# Side-chain swaps in a nanobody against cytochrome c

Our target was cytochrome c from Saprospirales: MVEDEKPQEAYTGRIKEVQLNDPLDEAMIEKGKSIYELKCSACHKLTDQRVVGPGWKGITKQRDPVWIMNMIVDPDAMLANDPTAQELLKECLVRMPNQNLSDEEARSVLEFMFFNDAKE

We began with this nanobody, numbered sequentially along its chain: QVQLVESGGGLVQAGGSLTLSCVASGRTIRKYVMGWFRQAPGKEREFVAAIRDFPIKTNYADSVKGRFTISRDDAKNTVYLQMNSLKPEETAVYYCAASRIYRADGEGIPADYWGQGTQVTVSS

A model of the two together, with the target as the first chain:
């Protein structure tokens, strides 16, 4: 089979761009922290420890911000189409559920991820 | 505010090599997509290469693929462009650029910040 049948159309998800804040936005950090505690912490630690899903220590230094946003807002599409997400699914016990976050809420979670990585 | 200062330009014979450097100050280049553009006399500025961190991803204009290599050293707050097998048509002012905008596609960057440029002249 010829290698270029599918890889030339790499999946990127519905979020096509992300503008980062420098410095970080404090209101977004607080909102993102609240969402993390309510919806994400059962499966993800803020350390590098894996519980159900991977820990978030260093995630903003390991994963592209656009990729992170798409995993948050539409995990089903990413798991269906993105090779990196599919590799992670093979290593996890459960599929990452869709938490029905808006783009704005996901953007706040991303800001909190940057805050968590800056504490190191 | 990010300030970008290019260096390493000069005169080189066709087929030669040159390394450009771009030192940033004011902010760390982490969380920025860094890139190089060039502008030949009488032509529009054109994209050459871009690099983003975490993970490292690079993109090149087709005309330079295989000959140019972009890299970054976040500890030194510096971006490099290694240019090999240079051609006379690559004579231009080379500009360093930075963007806070990460795009899914890899072509170009919507640069927020620009350096003043460094002249590269490739003689035949």
């Amino acid at each position: 089979m010829v290698e270029d049948e599918k890889p030339q159309e790499a999946y990127t998800g519905r979020i096509k761009e992300v503008q980062l804040n420098d410095p970080l936005d404090e209101a977004m950090i607080e909102k993102g922290k609240s969402i993390y505690e309510l919806k994400c912490s059962a499966c993800h630690k803020l350390t590098d420890q894996r519980v159900v899903g991977p820990g978030w220590k260093g995630i903003t230094k390991q994963r592209d911000p656009v990729w992170i946003m798409n995993m948050i807002v539409d995990p089903d599409a990413m798991l269906a189409n993105d090779p990196t997400a599919q590799e992670l699914l093979k290593e996890c016990l459960v599929r990452m559920p869709n938490q029905n976050l808006s783009d704005e809420e996901a953007r706040s979670v991303l800001e909190f991820m940057f805050f968590n990585d800056a504490k190191e | 505010q990010v300030q970008l200062v290019e260096s390493g330009g000069g005169l080189v014979q066709a087929g030669g090599s040159l390394t450009l450097s771009c030192v940033a100050s004011g902010r760390t280049i982490r969380k920025y997509v860094m890139g190089w553009f060039r502008q030949a006399p009488g032509k529009e500025r054109e994209f050459v290469a871009a690099i983003r961190d975490f993970p490292i991803k690079t993109n090149y204009a087709d005309s330079v693929k295989g000959r140019f290599t972009i890299s970054r050293d976040d500890a030194k707050n510096t971006v490099y462009l290694q240019m090999n097998s240079l051609k006379p048509e690559e004579t231009a002012v080379y500009y360093c650029a930075a963007s806070r905008i990460y795009r899914a596609d890899g072509e170009g960057i919507p640069a927020d910040y620009w350096g003043q440029g460094t002249q590269v002249t490739v003689s035949s």

All structures and effects described here come from computational prediction, not measurement, and real binding may differ.

## D53→R

The first design carried D53→R in CDR2, and its predicted affinity was essentially unchanged. Neither side chain made steady contact with the target, which may explain why reversing the charge mattered so little. Contacts shifted elsewhere, but we kept the starting nanobody as the parent sequence.

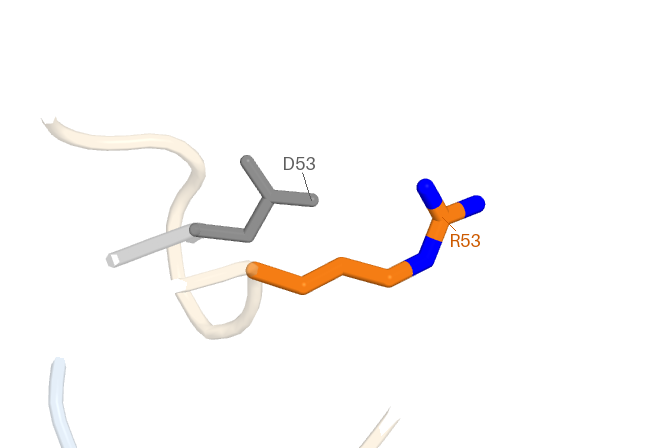
D53→R with no target residue near enough to draw, in the colours used for all close-ups: old side chain gray, new one orange, target blue. Each close-up shows one of several predicted models, with close polar atoms joined by dashes; the description keeps to bonds found in a majority of the models.

## P55→N, I101→L and Y102→K

Combining P55→N in CDR2 with I101→L and Y102→K in CDR3 was expected to give a much weaker binder. In the parent sequence, P55 rested against target R63 and D64, I101 against target E17 and Q19, and Y102 against target L20 and P65. The new design could not be placed reliably, and we could not apportion the blame.

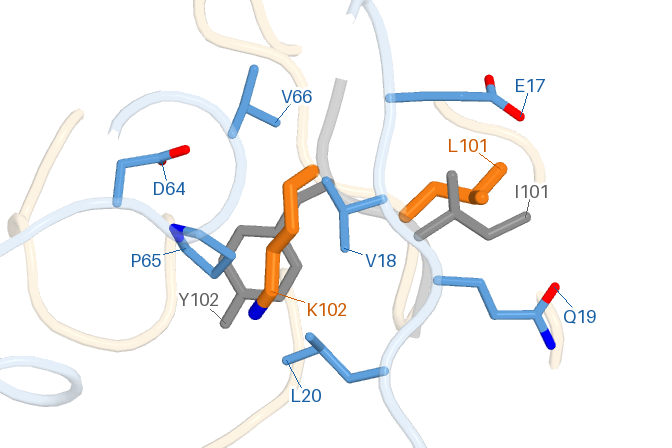
Y102→K and I101→L laid onto the parent sequence's pose, with target E17 to L20 and D64 to V66.

## R52→N

With R52→N in CDR2, the nanobody was predicted to bind more weakly. The arginine had lain against target D64 and formed a salt bridge with it. Asparagine still offered a hydrogen bond, but a short, neutral side chain was apparently a poor substitute for a positive charge beside this carboxylate.

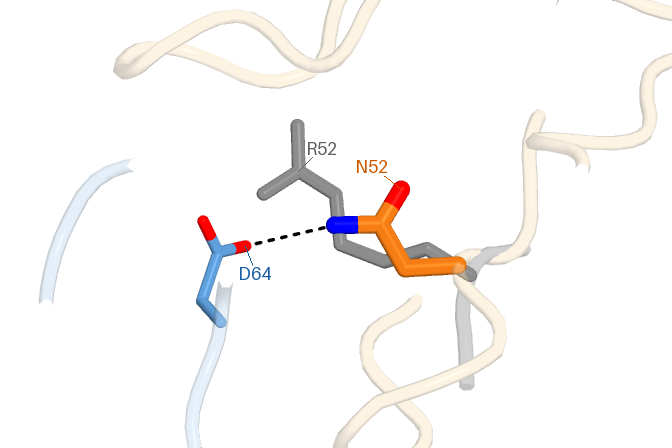
R52→N beside target D64.

## F54→W, P55→T and R103→Y

The modelled interface deteriorated sharply when F54→W and P55→T in CDR2 were joined by R103→Y in CDR3. Previously, F54 had touched target K61 and made a backbone hydrogen bond to target D64, P55 had met target R63 and D64, and R103 had formed a salt bridge with target E17. No dependable binding arrangement emerged to show which swap did the harm.

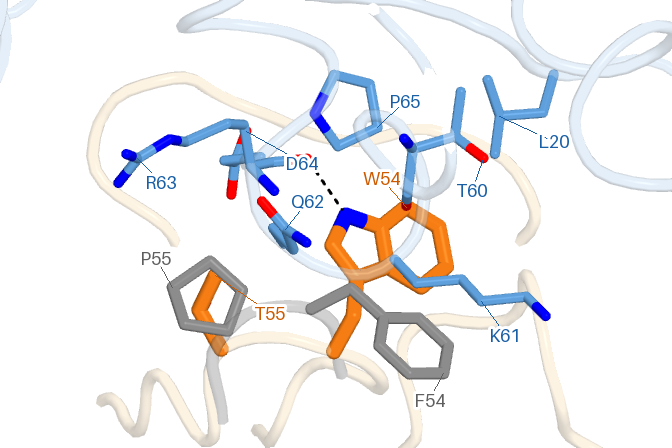
F54→W and P55→T with target L20 and T60 to P65.

## Y102→R

On its own, Y102→R was expected to reduce affinity. The tyrosine had hydrogen-bonded through its backbone to target V18, in a strand, while also contacting target L20 and P65. With arginine, the nanobody's position became uncertain. Leucine and proline offer a nonpolar surface, which probably suited an aromatic ring better than a flexible, charged chain.

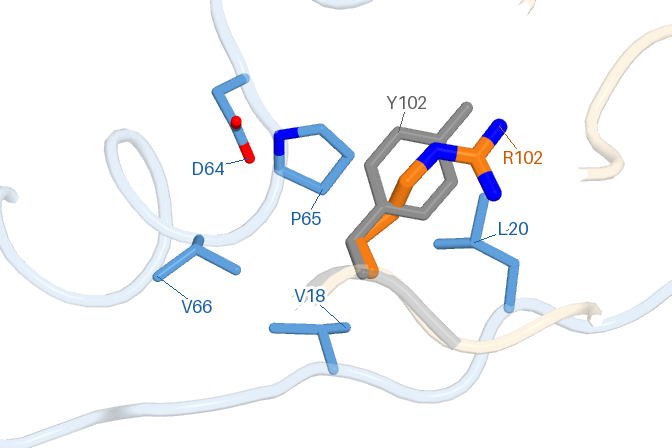
Y102→R among target V18, L20 and D64 to V66.

## K31→F, A104→G and G106→L

A design with K31→F in CDR1 and A104→G and G106→L in CDR3 was predicted to bind far more weakly. K31 had touched target F114 and hydrogen-bonded to the backbone of target N21. A104 had nestled against target T12 and K16, with a backbone hydrogen bond to the latter, while G106 had no steady partner. Without a trustworthy model of the new complex, the cause remained open.

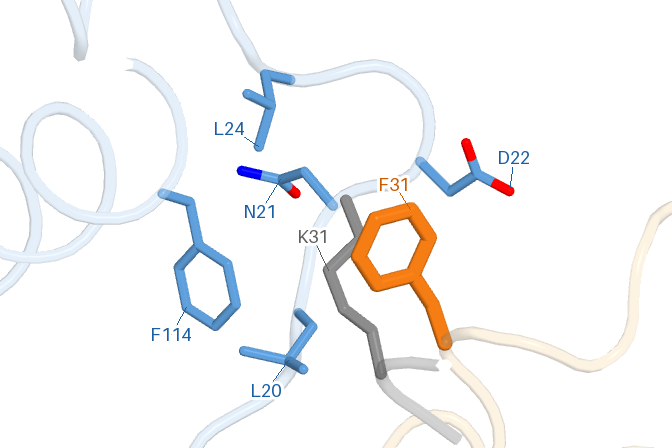
K31→F near target L20, N21, D22, L24 and F114.

## I101→T

Next came I101→T in CDR3, which was expected to make a stronger binder. Isoleucine had leaned on target E17 and Q19, whereas threonine touched only E17. The contacts alone did not explain the gain, though a smaller branched side chain with a hydroxyl may sit more comfortably on this polar face of the strand. This design became the parent sequence.

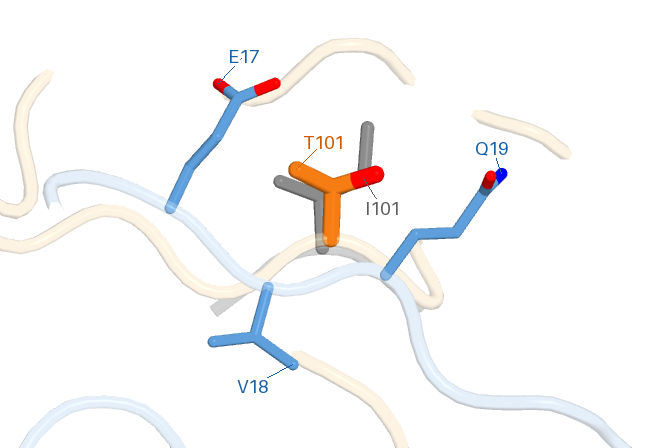
I101→T alongside target E17, V18 and Q19.

## K31→R

The CDR1 swap K31→R left the expected affinity about where it was. Lysine now touched just target F114. Arginine also reached target L20 and L24, hydrogen-bonded to the backbone of target N21 and formed a salt bridge with target D22. Meanwhile, binder F54 lost its backbone bond to target D64, perhaps offsetting these gains. We kept the lysine.

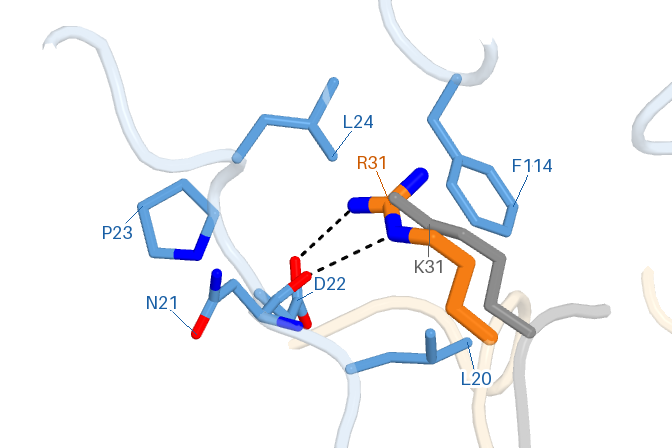
K31→R with target L20 to L24 and F114.

## T58→H, R100→E and R103→Y

Together, T58→H in CDR2 and R100→E and R103→Y in CDR3 were expected to yield a weaker binder. Position 58 stayed clear of the target. E100 only grazed the target, losing the backbone bond R100 had made to target L20, and Y103 traded the salt bridge with target E17 for a hydrogen bond. Binder R27 and Y32 also let go of target D22. Any of these losses could have contributed.

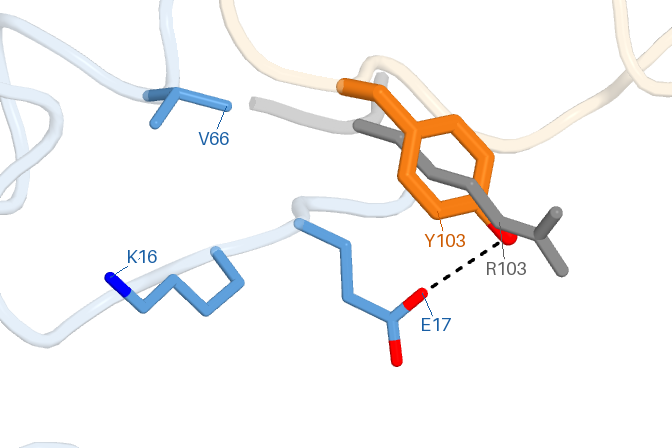
R103→Y near target K16, E17 and V66.

## R103→N

The modelled interface deteriorated with R103→N alone. Arginine had stretched along target E17 and paired with its charge, while asparagine merely brushed target K16, E17 and V66. This suggested that the position needed reach and positive charge, consistent with both earlier designs that put tyrosine there.

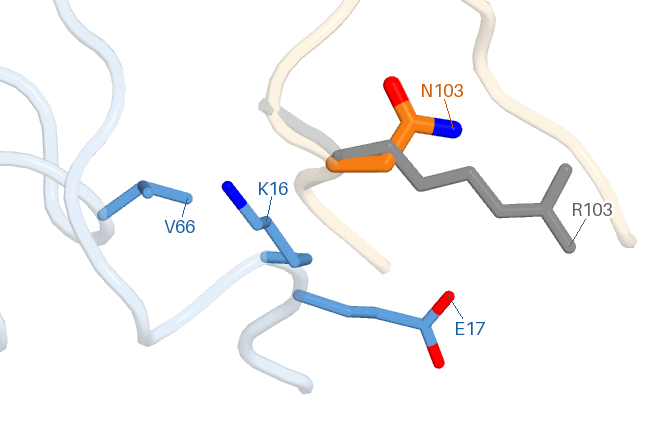
R103→N with target K16, E17 and V66.

## R30→F, R103→N and A104→T

Accompanied by R30→F in CDR1 and A104→T in CDR3, R103→N again gave a design predicted to bind more weakly. F30 removed a positive charge near target K61 but hardly touched that residue, and T104 preserved alanine's contacts with target T12 and K16. N103 touched target E17 without a salt bridge, a loss that might by itself account for the result.

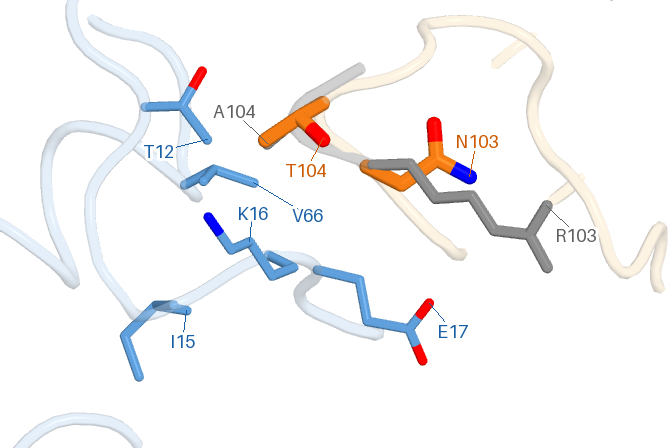
A104→T and R103→N with target T12, I15, K16, E17 and V66.

## Y32→F

In CDR1, Y32→F was expected to reduce affinity. This swap removes only a hydroxyl. Tyrosine had hydrogen-bonded to target D22 and rested against it, whereas phenylalanine made only glancing contact. The acidic loop residue seemed to need a hydrogen-bond donor, which a bare ring could not supply.

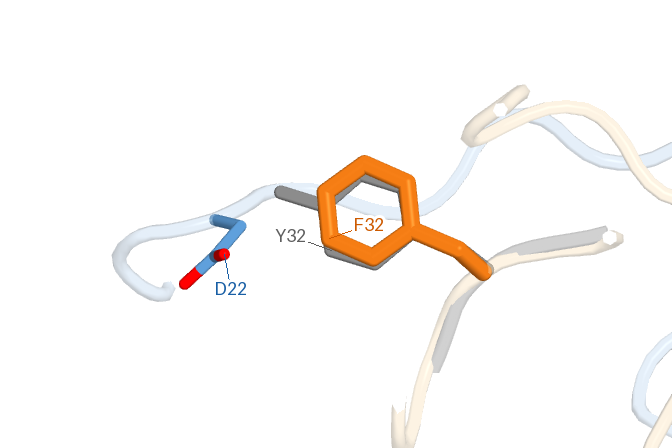
Y32→F beside target D22.

## Y102→I

With Y102→I, we obtained a design expected to be a weaker binder. Isoleucine kept the backbone bond to target V18 and the contacts with target L20 and P65, and added target V66. However, binder F54 shifted toward target L20 and P65, giving up target K61 and its backbone bond to target D64. Nonpolar character was apparently not enough, and the tyrosine ring may also have helped position CDR2.

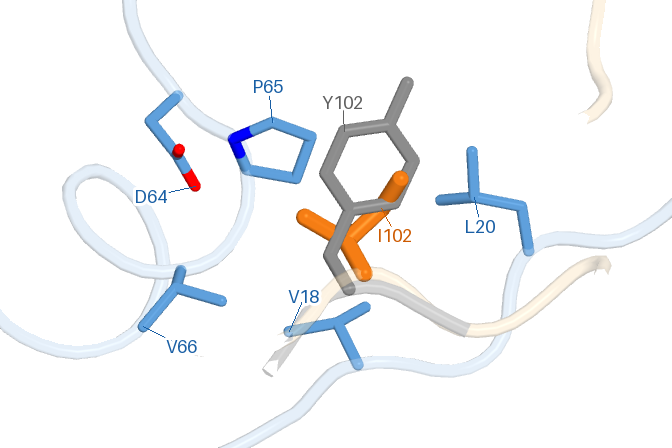
Y102→I among target V18, L20 and D64 to V66.

## P55→H, T101→N and R103→H

Predicted binding became much weaker with P55→H, T101→N and R103→H. Position 55 only skimmed the target before and after. N101 gained a hydrogen bond to target E17, but H103 lost the salt bridge to it, and binder F54 lost its backbone bond to target D64. Histidine, usually uncharged, may have been a poor stand-in for arginine, although no swap was isolated here.

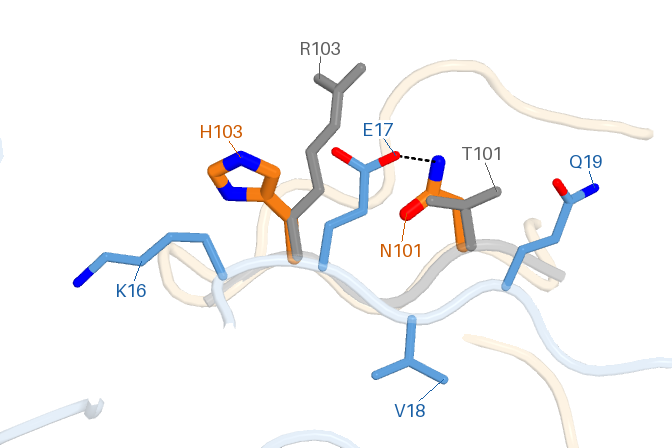
R103→H and T101→N along target K16 to Q19.

## Y102→N

The swap Y102→N was expected to reduce affinity severely. Where tyrosine had covered target L20 and P65 and bonded to the backbone of target V18, asparagine left no reliable model of the complex. Read alongside the arginine and isoleucine designs, this pointed to a need for a broad aromatic surface.

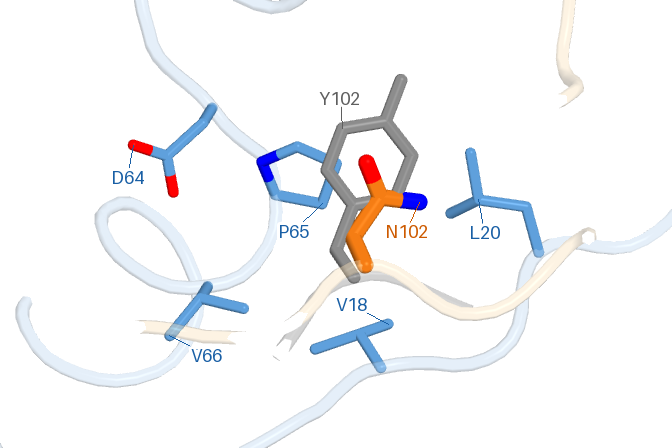
Y102→N with target V18, L20 and D64 to V66.

## R100→L

After R100→L in CDR3, the nanobody was predicted to bind more tightly. Arginine had lain against target Q19 without a salt bridge. Leucine kept the backbone bond to target L20 and settled against target L20 and D22. Binder K31 also gained a salt bridge with target D22 and a hydrogen bond to the backbone of target N21. A compact nonpolar side chain probably fitted better here and may have let the lysine approach. We took this as the new parent sequence.

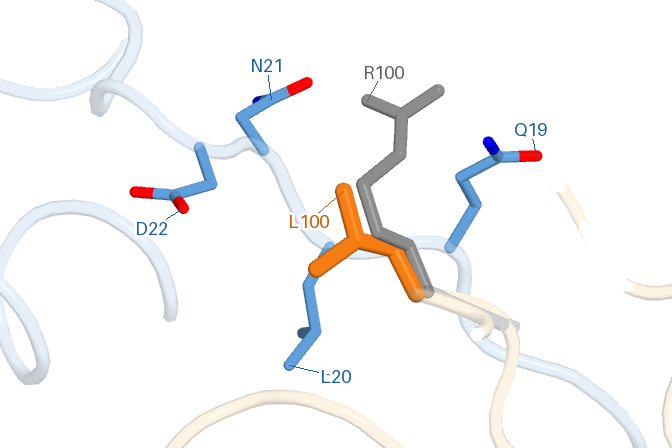
R100→L beside target Q19 to D22.

## F54→Q

Back in CDR2, F54→Q made no appreciable difference to predicted affinity. Glutamine retained the contact with target K61 and the backbone bond to target D64, and also touched target T60. The aromatic ring thus seemed dispensable at this polar helix end, but the parent sequence stayed as it was.

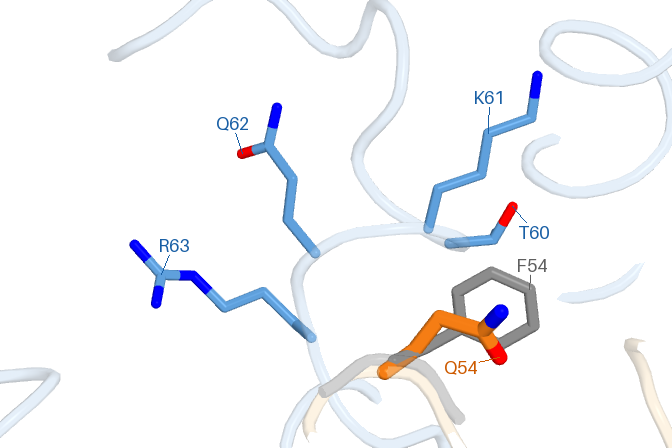
F54→Q with target T60 to R63.

## D53→R, F54→Q and P55→L

The modelled interface improved when D53→R, F54→Q and P55→L were made together. Q54 no longer had the backbone bond to target D64, but hydrogen-bonded to the backbone of target T60 and lay along target K61 to P65. L55 rested against target Q62, which proline had only grazed. Position 53, previously out of contact, now touched target K61 despite their like charges.

D53→R and F54→Q had each been neutral alone, the former in an earlier parent sequence, and P55→L was never tried alone. The gain could therefore have come from the leucine or from the combination. We carried all three forward.

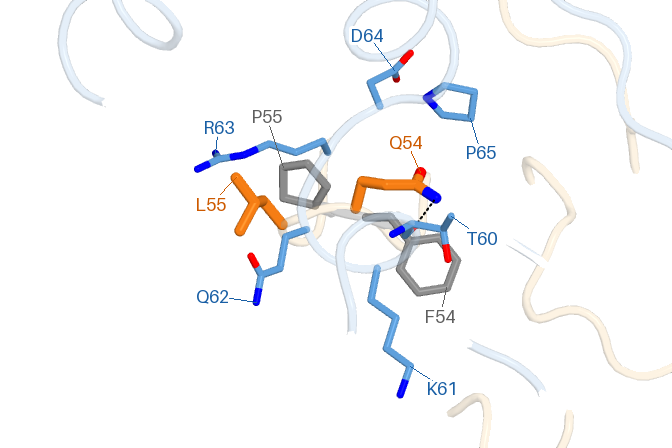
F54→Q and P55→L with target T60 to P65.

## The resulting nanobody

That design was the best overall, combining D53→R, F54→Q, P55→L, R100→L and I101→T. Its interface was modelled with confidence, and it was predicted to bind far more tightly than the starting nanobody.

Its sequence was: QVQLVESGGGLVQAGGSLTLSCVASGRTIRKYVMGWFRQAPGKEREFVAAIRRQLIKTNYADSVKGRFTISRDDAKNTVYLQMNSLKPEETAVYYCAASLTYRADGEGIPADYWGQGTQVTVSS

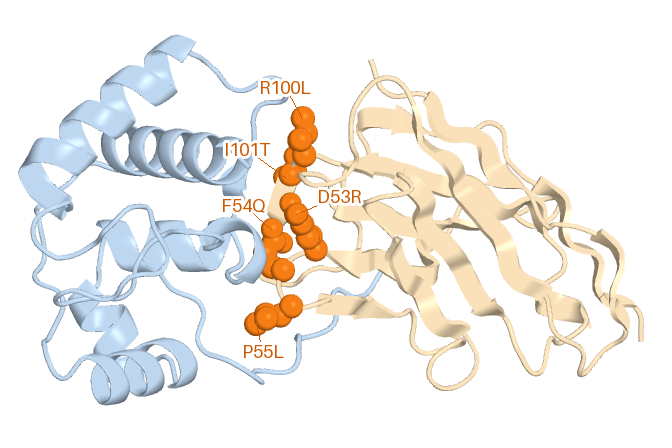
The whole final complex, with the target pale blue, the binder pale orange and side chains that differ from the start as orange spheres.

## What this target wants from a binder

The predictions favored a CDR3 running along target K16 to L20, held by backbone hydrogen bonds from binder positions 100, 102 and 104. They preferred leucine at 100 against target L20, threonine at 101 beside target E17, and tyrosine at 102 over target L20 and P65.

Around that core, they favored good partners for the target's acidic residues. Binder R103 paired with target E17 and binder R52 with target D64, while target D22 took a hydrogen bond from binder Y32 and salt bridges from binder R27 and K31. Either lysine or arginine served at binder position 31. Against target T60 to P65, binder R53, Q54 and L55 were favored as a set.

The swaps to avoid, by these predictions, were those that neutralized binder R52 or R103, removed the hydroxyl of Y32, or replaced Y102 with a charged, small polar or aliphatic side chain. Extra contacts alone did not ensure tighter predicted binding, especially when a backbone hydrogen bond was lost elsewhere.